The target was the membrane-anchored ubiquitin-fold protein.

Target sequence: MPEEELIQLKFRIYDGTDIGPFRYSPSSTVATLKDRVVSDWPKDKKIAPKVANDVKLISSGKILENSKTVSQCKMSFGELGLITMHAVVQPSLAKVKTEKKIDEAPQKNCACTIM

Starting minibinder: SNNSSDDEEIEELKIEIADQIVIFDYAVENGYKLAAKYKKEIEELAKNAKTAKELRKVAELGLKYIKEVFENS

Every structure and effect on binding described here was computed, not measured in an experiment.

## Variant 1

The binder's A27 grazed target P91, K67 lay against target D15, and E71 touched target Y14 near the like-charged D15. The A27->R/K67->T/E71->W variant was predicted to bind worse, so the starting design remained the reference, the design to beat. T67 hydrogen-bonded to Y14's backbone and W71 reached target K46, but R27 found no steady partner. The new contacts apparently could not replace the old.

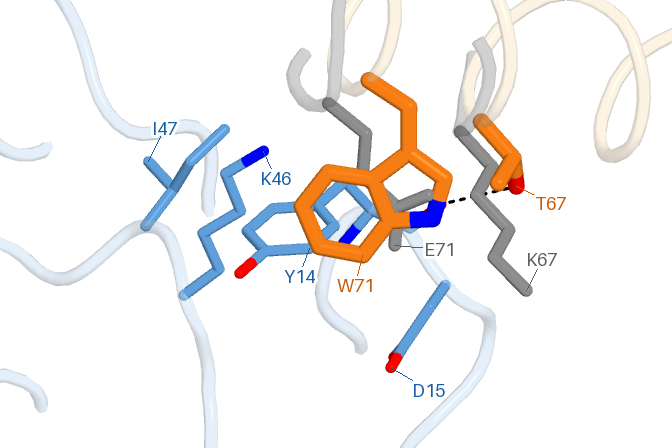
E71->W/K67->T near target Y14, D15 and K46, with old side chains gray, new ones orange and target residues blue. Only one of the repeated predictions is pictured each time, with dashes for its possible hydrogen bonds; some don't hold up in repeat predictions, and the text doesn't count them.

## Variant 2

I15 sat at the edge of target S60 and S76, while L63 rested on target G16. I15->N/L63->M in the binder was expected to raise affinity, and this became the reference. N15 hydrogen-bonded to S76, M63 met target R12, and binder K67 gained a backbone hydrogen bond with target Y14. An amide suits a serine neighbor, and flexible methionine can lie along arginine, so either mutation may have helped.

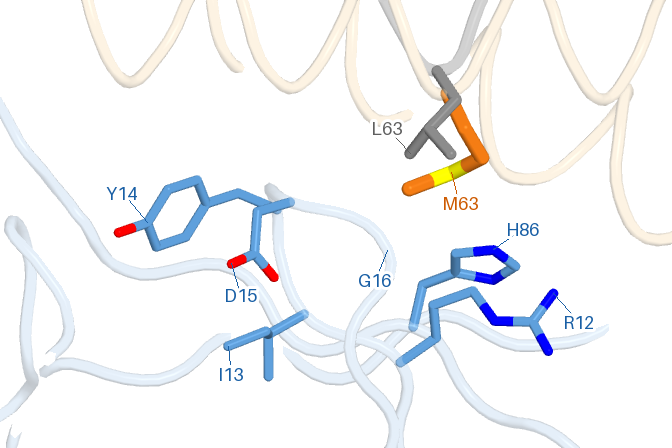
L63->M near target R12, Y14 and G16.

## Variant 3

E8->K/E71->H replaced glutamates near the target's acidic E79 and D15, respectively. Predicted binding fell short of the reference. Neither new residue held a contact, and binder positions 67 and 71 lost interactions with target Y14, perhaps outweighing any relief from repulsion.

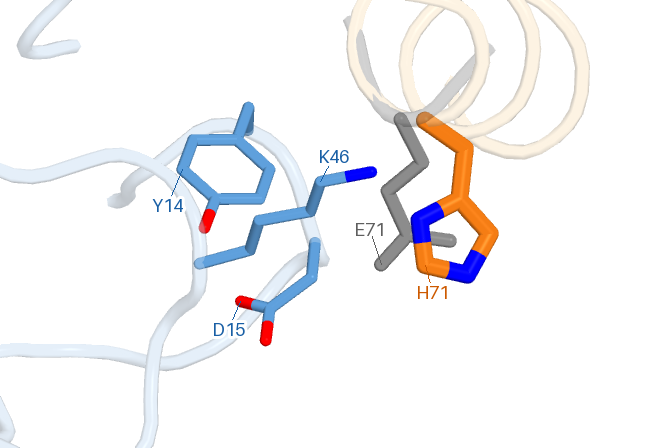
E71->H near target Y14, D15 and K46.

## Variant 4

E12 touched target G78 and hydrogen-bonded to the neighboring E79 backbone, while I66 and E71 leaned on target Y14. E12->A/I66->G/E71->K was predicted to be highly detrimental to binding. A12 and K71 disengaged, and G66 hardly reached Y14. Glycine may also have loosened the binder's third helix.

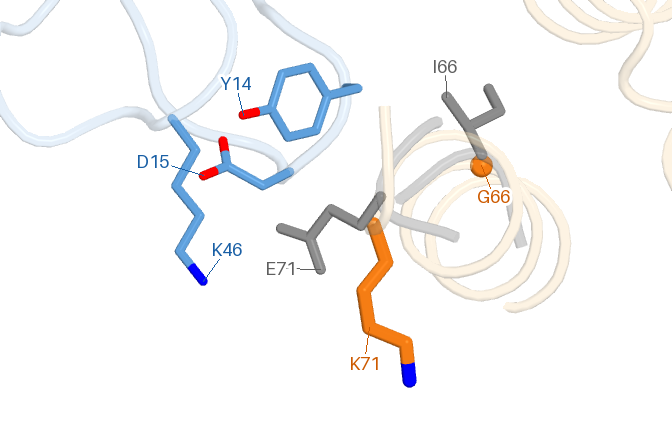
E71->K/I66->G near target Y14 and D15.

## Variant 5

D19 hydrogen-bonded to target H86 and the S60 and G61 backbone, Y26 covered target K56, V88 and Q90, and M63 touched target R12. The D19->N/Y26->D/M63->L variant was dropped for weaker predicted binding. N19 kept the same contacts, D26 gave up V88 and Q90 while forming a K56 salt bridge, and L63 returned to target G16. Reduced packing could explain the loss, as could removing D19's charge.

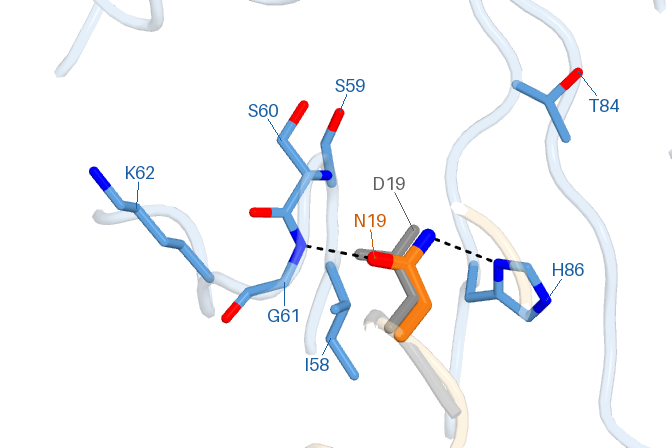
D19->N near target S60, G61 and H86.

## Variant 6

E12->R/E16->D/M63->Q changed the binder's contacts with target G78 and E79, plus E16's salt bridge and M63's packing with target R12. It was expected to leave affinity intact, and the reference stayed. R12 and D16 in the binder only skimmed the target, but Q63 touched target G16 and hydrogen-bonded to the Y14 backbone, possibly compensating.

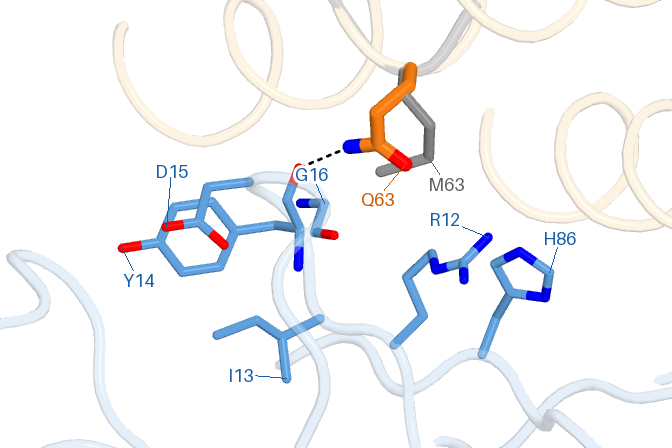
M63->Q near target R12, Y14 and G16.

## Variant 7

I23 nestled among target I58, H86 and V88, with Y26 spanning target K56, V88 and Q90. The I23->F/Y26->N variant's modelled binding lagged far behind the reference. F23 retained only V88, while N26 hydrogen-bonded to K56 and touched target I63. A rigid ring may fit this patch less well than branched isoleucine, though neither mutation was tested alone.

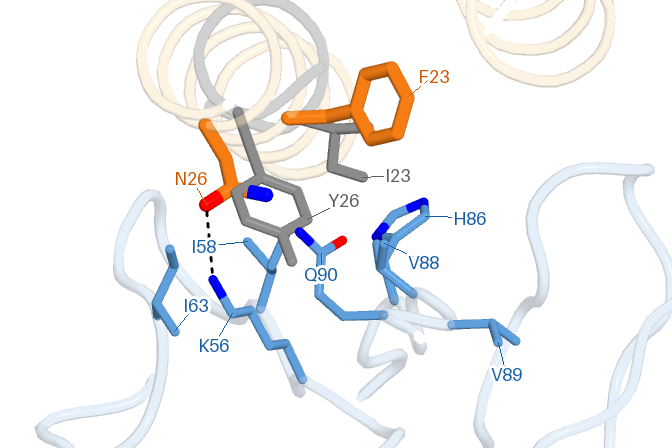
Y26->N/I23->F near target K56, I58 and V88.

## Variant 8

E12->Y/Y26->D/E71->N altered residues facing the target's G78 loop, K56 patch and Y14, respectively. The combination was predicted to harm binding. Y12 still touched G78, and D26 formed a K56 salt bridge and a hydrogen bond to target Q90, but N71 scarcely met Y14. Those polar gains probably did not repay lost packing on target Y14 and V88.

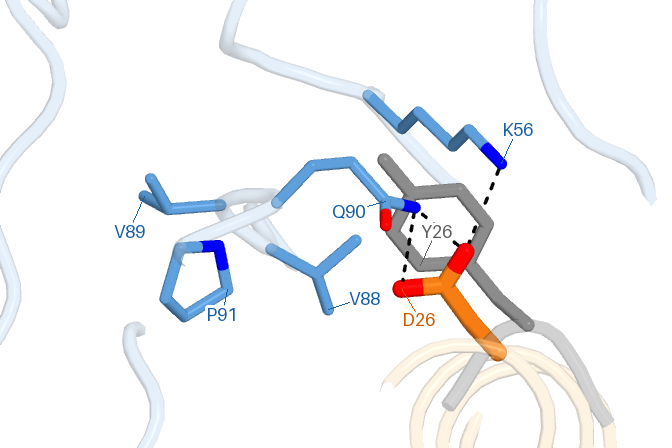
Y26->D near target K56, V88 and Q90.

## Variant 9

D6 had no steady contact, Y26 lay across target K56, V88 and Q90, and N30 touched target P91 and S92. The D6->E/Y26->E/N30->L variant was a keeper, predicted to bind better, and became the reference. E6 stayed free, E26 formed a K56 salt bridge while touching target I63, and L30 settled against Q90. Glutamate's extra carbon may let it combine charge pairing and packing better than aspartate, although leucine could share the credit.

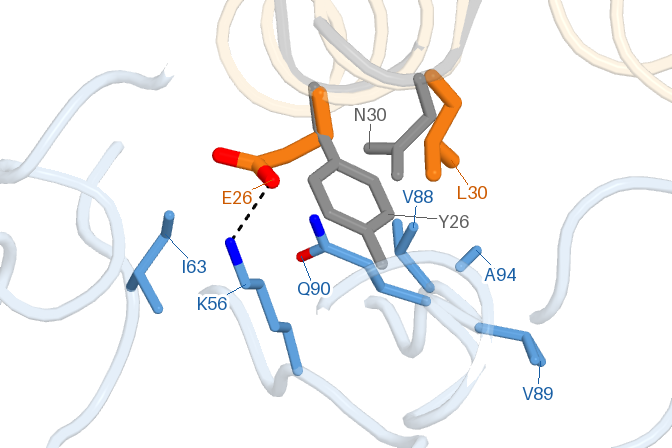
Y26->E/N30->L near target K56, I63 and Q90, with the old binder laid onto the new pose.

## Variant 10

E29 brushed target Q90, and F70 sat against target Y14 and I47. E29->Y/F70->L was expected to leave affinity about the same and was not adopted. Y29 had no lasting contact, and L70 only grazed its partners. Small gains elsewhere, including binder I23 against target I58, may have balanced this.

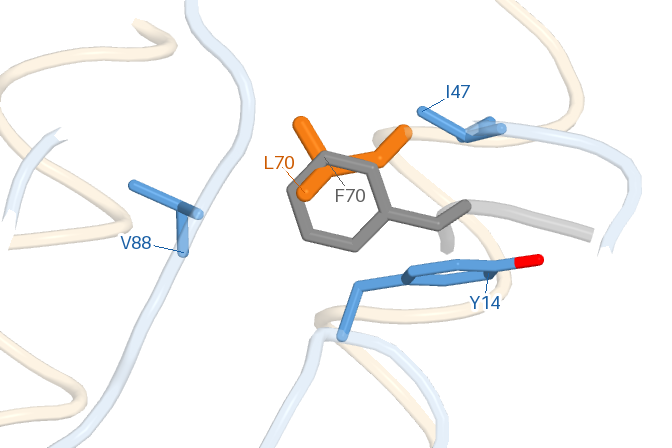
F70->L near target Y14 and I47.

## Variant 11

E16->W/D19->H/F70->L replaced the binder's salt bridge to target R12, its hydrogen-bonding hub at target S60, G61 and H86, and a ring against target Y14. Computed binding badly underperformed the reference. The binder shifted pose, putting W16 against target G16 and H86, H19 against target I13, H86 and V88, and L70 against target Y14, I47 and P91. Losing the loop's backbone hydrogen bonds plausibly unmoored it.

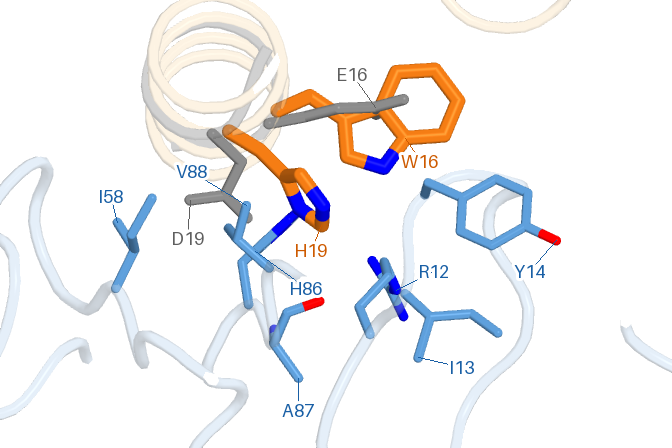
D19->H/E16->W near target R12, H86 and V88, with the old binder laid onto the new pose.

## Variant 12

The binder's S4, E11 and Q20 had no steady target contacts. S4->Y/E11->R/Q20->H was predicted to benefit binding and became the reference. Y4 rested on target E79, H20 met target H86, and R11 brushed target S76. The two rings likely added contact surface without sacrificing existing interactions.

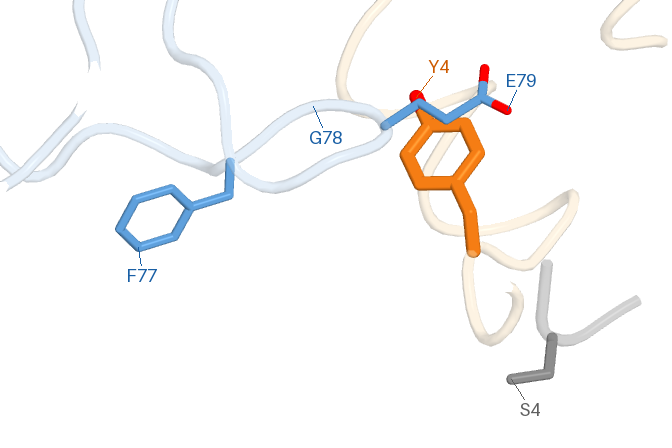
S4->Y near target F77, G78 and E79, with the old binder laid onto the new pose.

## Variant 13

Y4 touched target E79, D19 gripped the target's S60 and G61 backbone, and E26 paired with target K56. The Y4->K/D19->E/E26->T variant was dropped, with far weaker predicted binding. K4 lost contact, E19 lost the G61 hydrogen bond, and T26 touched K56 without a salt bridge. The losses probably added up.

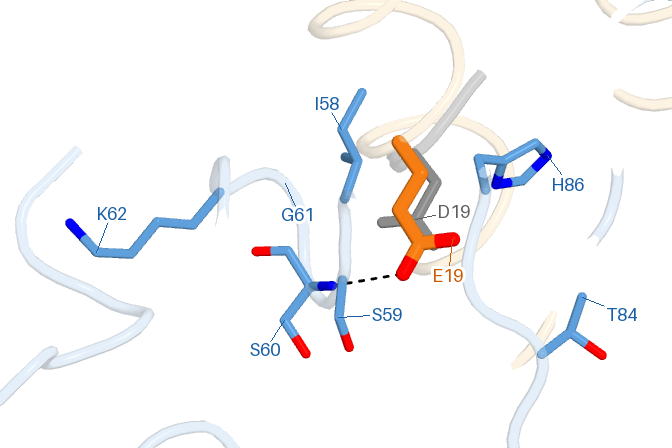
D19->E near target S60, G61 and H86.

## Variant 14

Neither S5 nor V28 steadily contacted the target. S5->Y/V28->I in the binder was expected to leave affinity unchanged, so the reference stood. Both replacements also stayed clear, which likely explains the result.

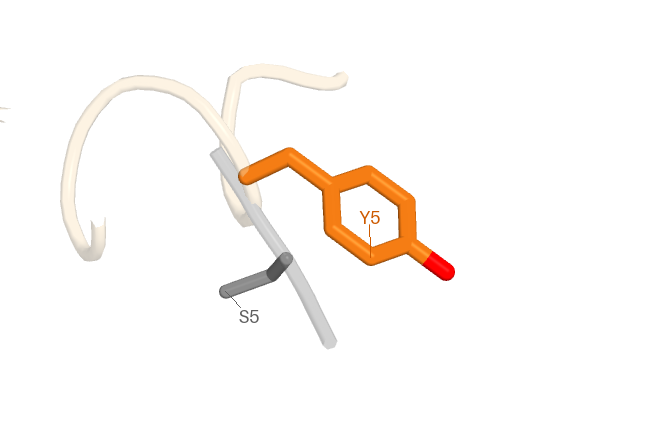
S5->Y, with no target residue close enough to draw.

## Variant 15

E16 paired with target R12, A18 grazed target G61, and L30 covered target Q90 and P91. The E16->D/A18->Q/L30->I variant's predicted binding trailed the reference. D16 touched target H86 but lost the salt bridge, Q18 remained marginal, and I30 kept only P91. Shorter reach at 16 and 30 may be responsible, though D16 had been tolerated in variant 6.

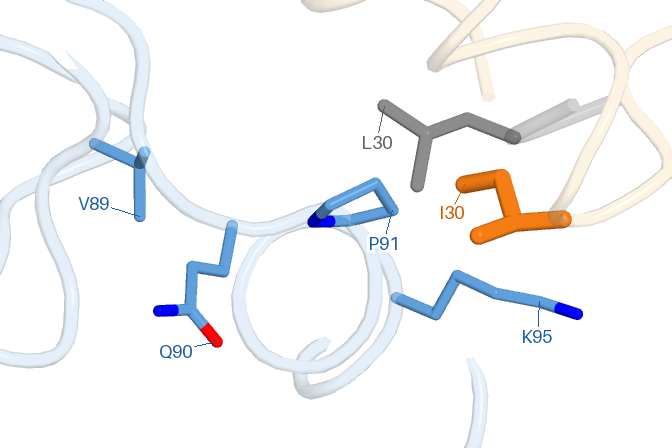
L30->I near target Q90 and P91.

## Variant 16

H20->Q/E26->Y/M63->L restored starting residues at positions contacting target H86, K56 and R12, respectively. This was predicted to be very damaging to binding. Q20 disengaged, Y26 regained target V88 but lacked the salt bridge, and L63 touched only target G16. This suggests that the three replaced residues mattered as a group, without showing which mattered most.

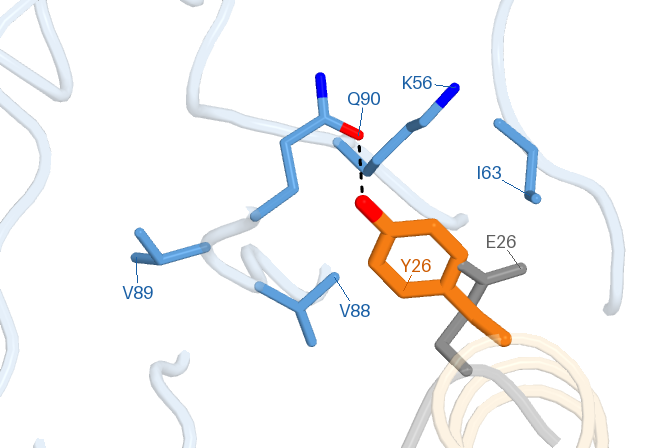
E26->Y near target K56, V88 and Q90.

## Variant 17

Binder R11 and E12 skimmed the target loop from S76 to G78, while E26 engaged target K56, I63 and Q90. The R11->V/E12->P/E26->D variant was predicted to bind worse and was dropped. V11 and P12 made no steady contacts, and D26 kept only the salt bridge. Aspartate again seemed too short, and proline may have disturbed the first helix.

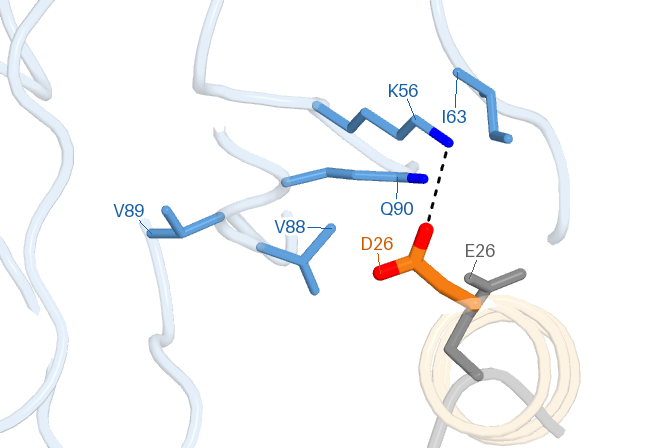
E26->D near target K56, I63 and Q90.

## What this target wants

The best design was variant 12, predicted to bind far better than the start. It carried I15->N/L63->M, D6->E/Y26->E/N30->L and S4->Y/E11->R/Q20->H.

Final sequence: SNNYSEDEEIRELKNEIADHIVIFDEAVELGYKLAAKYKKEIEELAKNAKTAKELRKVAELGMKYIKEVFENS

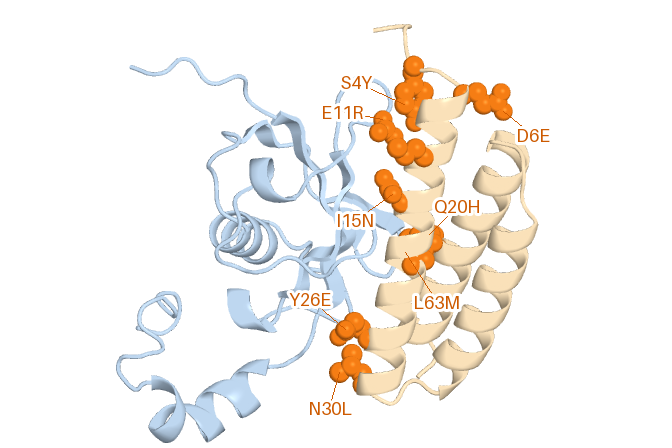
The final complex, with the target pale blue, the binder pale orange and side chains that differ from the start as orange spheres.

The predictions favor a first helix with aspartate at 19, hydrogen-bonding to target S60, G61 and H86, and branched hydrophobic residues at 22 and 23 over target I58, I63 and V88. Glutamates at 16 and 26 have the reach to pair with target R12 and K56. Binder Y4, N15, H20 and L30 extend the contact surface, although each arrived alongside other mutations.

On the third helix, the predictions favor flexible methionine at 63 and keeping I66, K67, F70 and E71 around target Y14. Glutamine at 63 and leucine at 70 were tolerated in some combinations.

Judging from mutations tested in groups, the predictions argue against replacing binder D19, enlarging I23, shortening E26, or putting glycine or proline into the contacting helices. They also discourage replacing E71 merely because it sits near a like charge, since every variant that did so had weaker predicted binding.